# Side-chain edits in a minibinder against a K Homology domain-containing protein

The target was a K Homology domain-containing protein from unclassified Candidatus Micrarchaeota.

Target sequence: MELVKIPANRVSSLIGKKGGTKSVLEERLKVKITVSKEGDVEVDGEPLEEFVAKDVVKAVGRGFEPEIALKLVSDRFALKIVNLREFSHSEKEKSRMKGRIIGMDGKAKHIIEQDADCQMAVYGNTVAIIAPLETIEVAVNAVFKIMQGQPHSAVYMYLEKAKKRMKEESLKESLGISL

Starting binder: MLEALRQMLEVIYKHARRSEIDAMIRGLAAMPPETREEVGHEILIAYKAARIANRKAERLRNGQ

The two are predicted to dock like this:
């Protein structure tokens, strides 16, 4: 049995209408989920399933829709949670950082998600990232660069460079089949 | 140090049976809750990485 705390106002998203979301999660994760109104969540199953379920519950708690959080059932995807408090305790600065991460009309968020093949949720004091294991570090680094104050152009250049490197690695793997 | 631990876990999980992974996770019960969460998450990530690496290695051997 494993324990996870989520914000109380995210409990309804975890449970869903008539408990429908919770039932889907229990079936897909192969665990029993018990949740209080205060956001105390118990997951009970086999040890590895409990740890996968903890990540899914955390992702829902940090603002992901449940169907997106369920990507973490696949061994191809990982979760990282970046805490804005590591960069500032000022509410004004944290709000500014969140604004920069999203960008005008969501442009920055969209570019990061596209170029790092990830999905991001900005919620409270966190930026949560779901990405393939191969790209999650690139996504986290892009977010860090924005929070450190780098211009968006430098972050986009970093993303393009990382994307090119990943394409070159994929091509090498294909050519290994020909060689 | 953390890099070396992660790499060791990846090698272990490449060959480990599921029951051995579950036993390793159960062995975390004596740890403080914060440490159990951190170590347990590292085990999960290493397991996922090992499974990906095994599939890649199989594809290359089969000429895919």

All structures and binding outcomes here were computed rather than measured, and experiments might show something different.

## 1. R51H

Arg51, in the binder's third helix, lay against target Asp75 and formed a salt bridge with it. With histidine in its place, predicted affinity was essentially unchanged, and the starting design remained the reference. His51 kept the packing without the salt bridge, suggesting that this charge pair was dispensable.

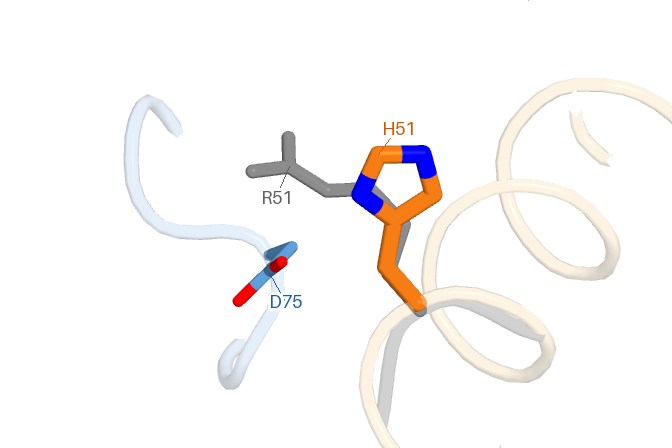
R51H beside target Asp75, with the old side chain in gray, the new one in orange and the target in blue. Each close-up shows one of several predicted models, with close polar atoms joined by dashes; the description keeps to bonds found in a majority of the models.

## 2. R18Y

In the binder's second helix, Arg18 touched target Leu48 and paired with target Glu49. The tyrosine variant came out behind in the prediction and was dropped. Tyr18 still met Leu48 but made no salt bridge. The lost pairing need not have been the cause, since a rigid, bulky ring may simply have suited the site poorly.

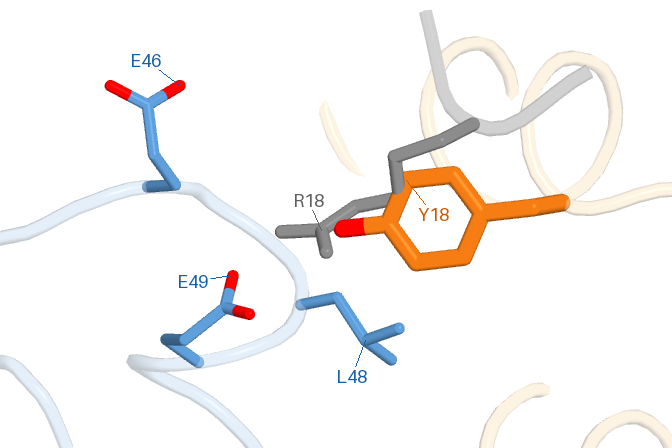
R18Y with target Glu46, Leu48 and Glu49.

## 3. R36N

Binder Arg36, early in the third helix, formed a salt bridge with Glu2 on a target strand. Asparagine lowered predicted affinity, so the reference stood. Asn36 made a hydrogen bond to target Lys54 instead, and this short, neutral side chain was probably a poor substitute for a long, positive one near Glu2.

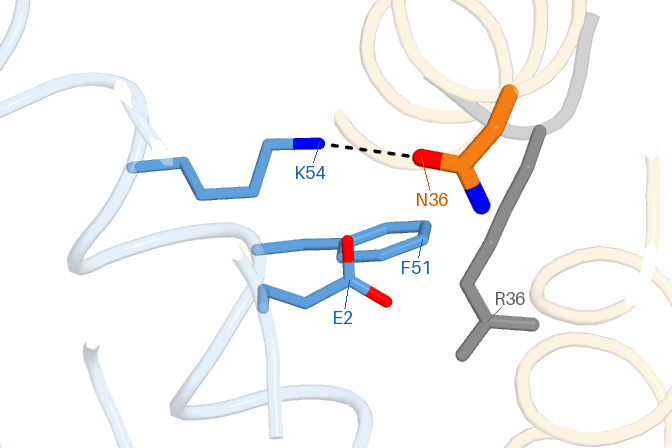
R36N with target Glu2, Phe51 and Lys54.

## 4. K14Q+R18A

Lys14, in a binder loop, had no lasting contact with the target, while Arg18 engaged target Leu48 and Glu49. The variant was expected to be a stronger binder and became the reference, carrying both edits forward.

Gln14 also stayed off the target, Ala18 only grazed Leu48, and binder Ile25 lost its contact with that leucine. The salt bridge to Glu49 was evidently not required, but the contacts did not explain the gain, and neither edit could be credited alone.

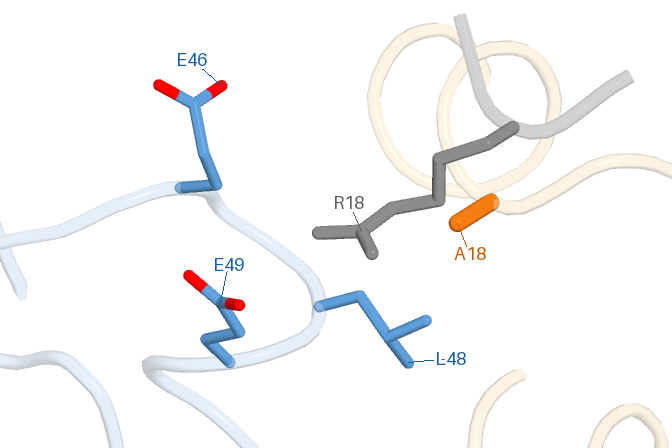
R18A with target Glu46, Leu48 and Glu49.

## 5. H41D+R51E

Both edited residues lay in the binder's third helix, where His41 hydrogen-bonded to target Asp55 and Arg51 paired with target Asp75. Predicted affinity was far lower, and the edits were discarded. The variant could not be placed reliably on the target. Each edit put a carboxylate where the binder had faced an aspartate, making charge repulsion a likely cause, though their shares were unknown.

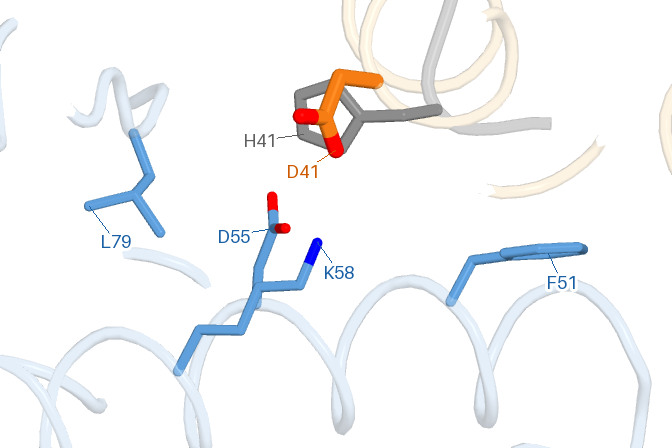
H41D with target Phe51, Asp55, Lys58 and Leu79.

## 6. E37G

Glu37, in the binder's third helix, formed salt bridges with target Lys54 and Lys58 while sitting near the like charge of target Glu2. The glycine variant fell far behind in the prediction and was not kept.

Gly37 scarcely reached Lys54. Binder His41 and Glu42 gained contacts with target Leu79 and Lys80, respectively, while binder Ile21 and Asp22 lost theirs. Removing the lysines' partner probably hurt, and glycine may also have loosened the helix.

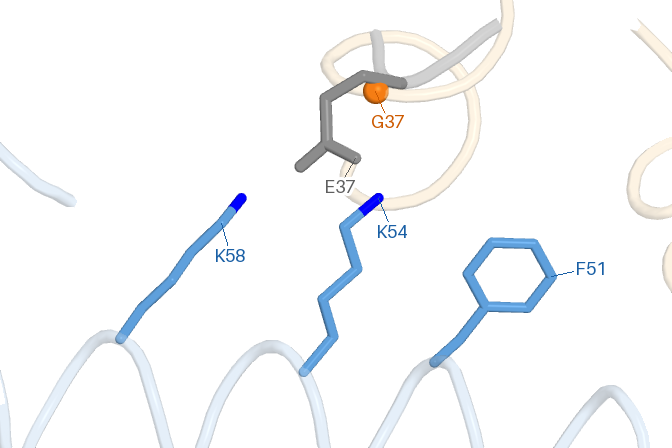
E37G with target Phe51, Lys54 and Lys58.

## 7. R36I+K48H

Binder Arg36 paired with target Glu2. Farther along the third helix, Lys48 hydrogen-bonded to the target backbone at Leu72, Ser74 and Phe77 and rested against Asp75 and Leu133. This variant was expected to be a weaker binder and was set aside.

Ile36 found no steady partner, and His48 kept the packing without the hydrogen bonds. The binder shifted, bringing its Met1, Glu3 and Ala4 onto the target as Ile21 and Asp22 lost contacts. Either edit could have caused the decline by removing polar interactions.

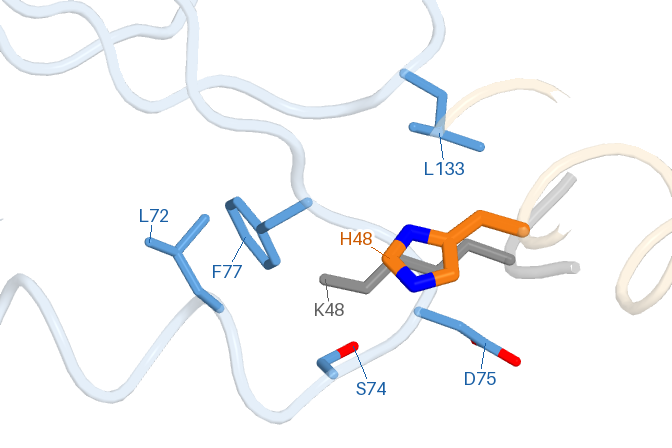
K48H with target Leu72, Ser74, Asp75, Phe77 and Leu133.

## 8. K48V

This edit changed only binder Lys48, the hydrogen-bond donor to the backbone of target Leu72, Ser74 and Phe77. Predicted affinity dropped sharply, and lysine was retained. No dependable bound structure emerged. Valine is short and has no side-chain donor, so the result suggested that lysine anchored the binder by reaching the backbone carbonyls with its charged tip.

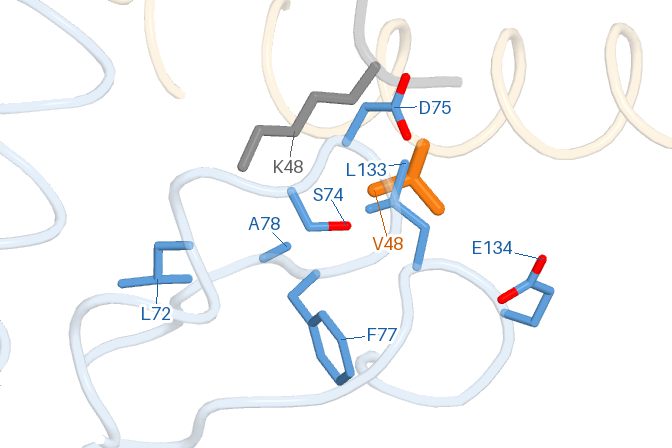
K48V laid onto the reference's pose, with target Leu72, Ser74, Asp75, Phe77 and Leu133.

## 9. D22A+R55D

Asp22, in the binder's second helix, touched target Pro47, hydrogen-bonded to the backbone of target Leu48 and lay near the like-charged Glu46. Binder Arg55, in the third helix, paired with target Asp75. The variant came out far behind in the prediction, leaving the reference in place.

Neither new residue held a contact, and binder Arg26 lost its salt bridge to Glu46. An added acid near Asp75 or the loss of Asp22's hydrogen bond might have been responsible, but the effects could not be separated.

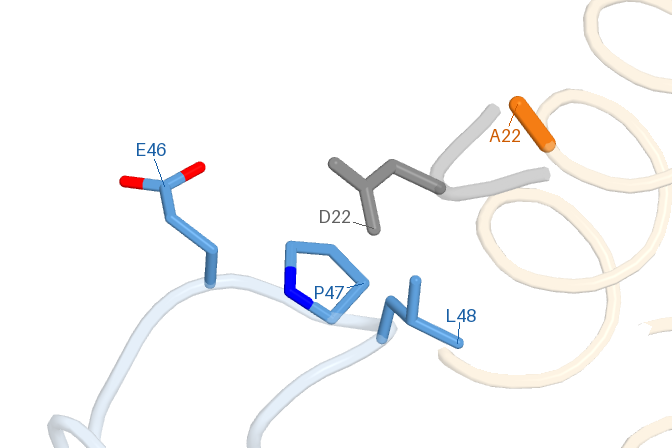
D22A with target Glu46, Pro47 and Leu48.

## 10. R36D

This edit reversed the charge of binder Arg36, the partner of target Glu2. The result was expected to be a much weaker binder and was dropped. Asp36 made no stable contact, and the binder moved so that its Met1 and Ala4 met the target. Together with the asparagine result, this suggested a preference for positive charge near Glu2, with an acid especially costly.

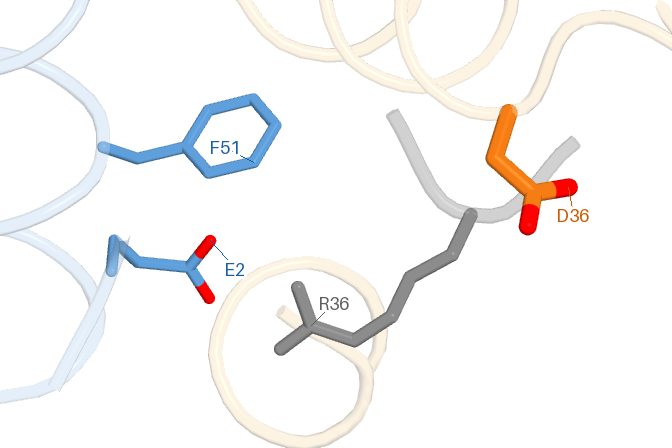
R36D with target Glu2 and Phe51.

## 11. I21P+K48A

Ile21, in the binder's second helix, leaned on target Leu48, while binder Lys48 held the target backbone around Ser74. Predicted affinity was much lower, and neither edit was kept. The bound arrangement was too uncertain to read contacts from. Alanine removed the same amino group that valine had, which might have been enough, but proline could also have disrupted the second helix.

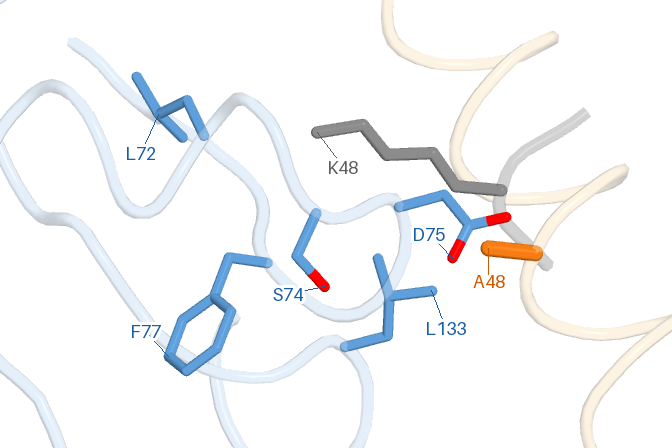
K48A with target Leu72, Ser74, Asp75, Phe77 and Leu133.

## 12. G40V+R55H

In the binder's third helix, Gly40 only brushed target Phe51, and Arg55 formed a salt bridge with target Asp75. The variant came out about level in the prediction, so the reference was unchanged.

Val40 packed against Phe51, whereas His55 had no regular partner. The pose shifted, drawing in binder Ala4 and Gln7 at the expense of Ile21 and Asp22. New packing may have offset the lost salt bridge, or neither change may have mattered much.

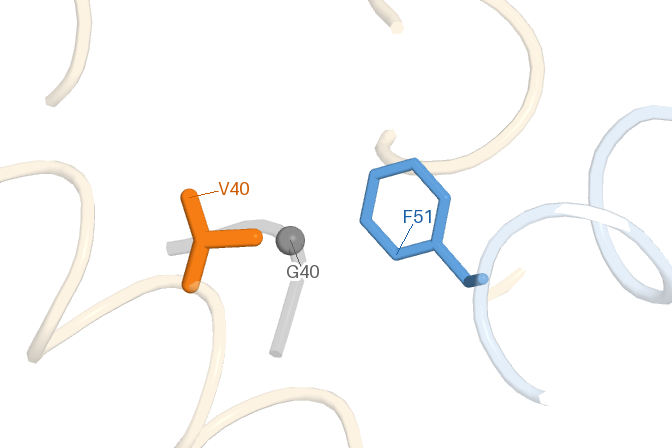
G40V with target Phe51.

## 13. I25L+I52L

Ile25, in the binder's second helix, sat against target Pro47 and Phe51, and Ile52, in the third, against target Leu133. Leucine at both sites left predicted affinity about the same, and the edits were not carried forward. Leu25 additionally reached target Leu48, which binder Ile21 released, and Leu52 added target Glu134. Swaps that preserved size and hydrophobicity appeared to be tolerated without benefit.

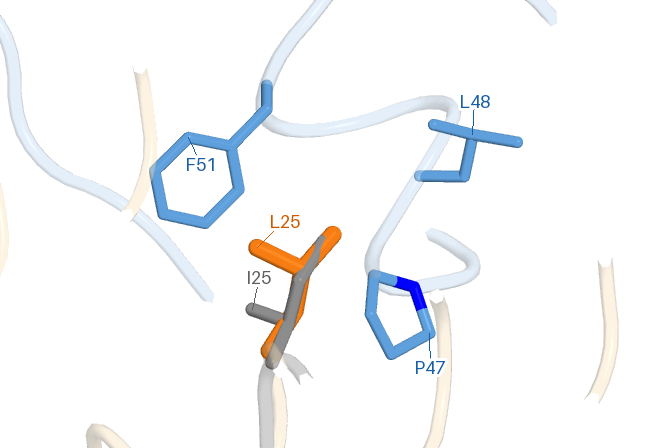
I25L with target Pro47, Leu48 and Phe51.

## 14. I25Y+A49I

Binder Ile25 contacted target Pro47 and Phe51, while Ala49, in the third helix, lightly touched target Leu133. With both enlarged, predicted affinity was lower, and the reference stood.

Tyr25 covered target Pro47, Leu48 and Phe51. Ile49 still only skimmed Leu133, and binder Lys48 lost its packing there. The added bulk may have crowded the interface at either site.

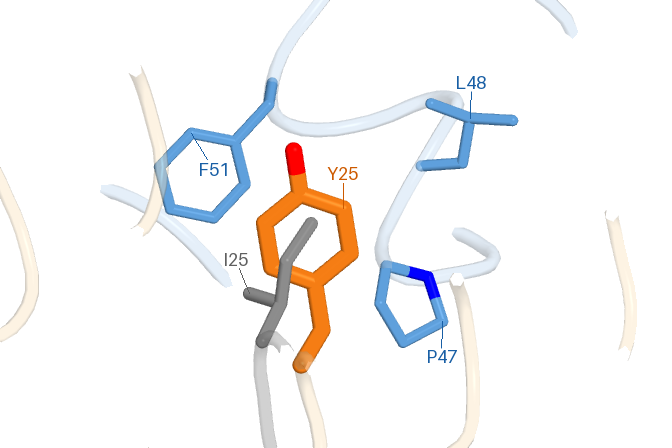
I25Y with target Pro47, Leu48 and Phe51.

## 15. T35D

Thr35, near the start of the binder's third helix, made no persistent contact with the target. The aspartate variant came out ahead in the prediction and became the reference.

Asp35 made no such contact either, but the pose changed. Binder Met1 met target Glu2 and Phe51, and binder Glu3 met target Pro47, while Ile21 and Asp22 withdrew. The benefit was presumably indirect, perhaps because negative charge can stabilize a helix's amino-terminal end. Similar shifts had accompanied unchanged and lower predicted affinity, so the movement alone did not explain it.

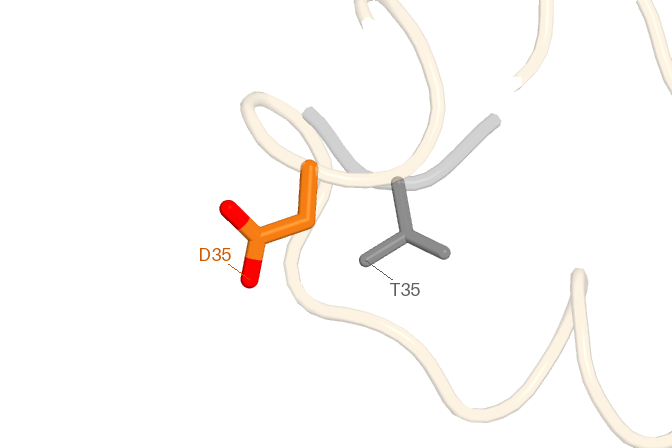
T35D, with no target residue near enough to be drawn.

## 16. I25M+I45V

In the new reference, binder Ile25 no longer had a steady target contact, while Ile45, in the third helix, rested on target Ala78. The variant was expected to be a far weaker binder and was discarded.

Met25 reached target Leu48 and Phe51, but Val45 left Ala78 and only grazed target Leu133. Binder Lys48 gained packing against Leu133, and binder Glu42 lost its salt bridge to target Lys80. Shortening Ile45 may have loosened the hold on that target strand, although methionine could also have disturbed the pose.

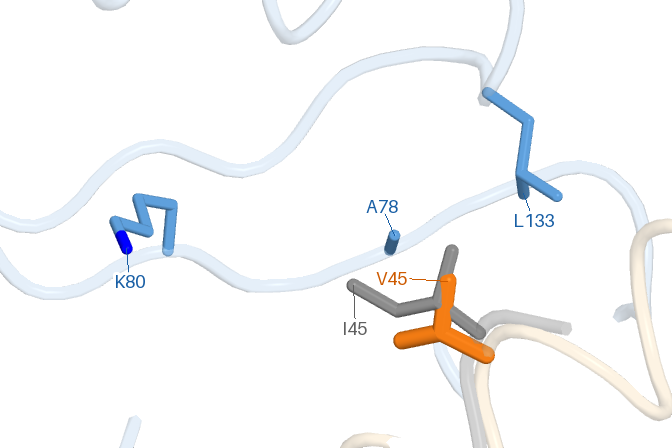
I45V with target Ala78, Lys80 and Leu133.

## The resulting design and what the target favored

The best design was variant 15, carrying K14Q+R18A+T35D. Its predicted affinity was far higher than the starting design's, and its interface was modelled with confidence.

Final binder: MLEALRQMLEVIYQHARASEIDAMIRGLAAMPPEDREEVGHEILIAYKAARIANRKAERLRNGQ

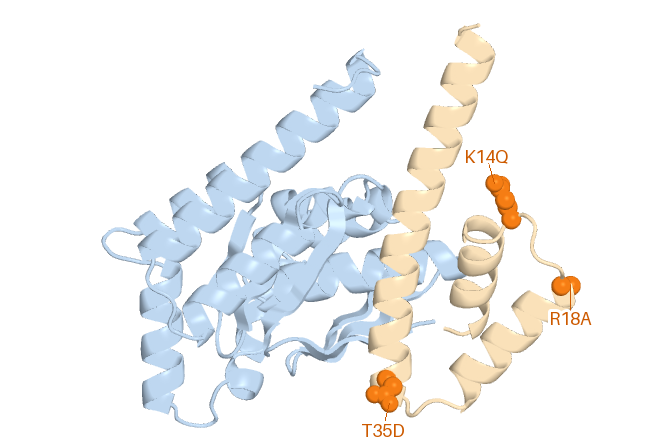
The final complex, with the target in pale blue, the binder in pale orange and side chains that differ from the start as orange spheres.

The gains came from edits outside the main contacts, while the binder's third helix carried the core of the interface. The predictions favored lysine at binder position 48, able to reach the target backbone at Leu72, Ser74 and Phe77. They also favored an acid at 37, facing target Lys54, and arginine at 36, although its salt bridge was absent from the final pose. Binder His41, Glu42, Arg51 and Arg55 supplied polar partners for target Asp55, Lys80 and Asp75, with histidine tolerated at 51 and, alongside G40V, at 55.

Nonpolar packing completed the site. Binder Leu44, Ile45 and Tyr47 met target Phe51, Ala78 and Leu48, respectively, and the binder's amino terminus and first helix covered target Pro47, Leu48 and Phe51.

The predictions argued against shortening Lys48, placing glycine at 37 or placing an acid at 36. Paired edits also cautioned, less conclusively, against acids facing target Asp55 or Asp75, proline in the second helix, extra bulk at binder positions 25 and 49, and a smaller side chain at 45.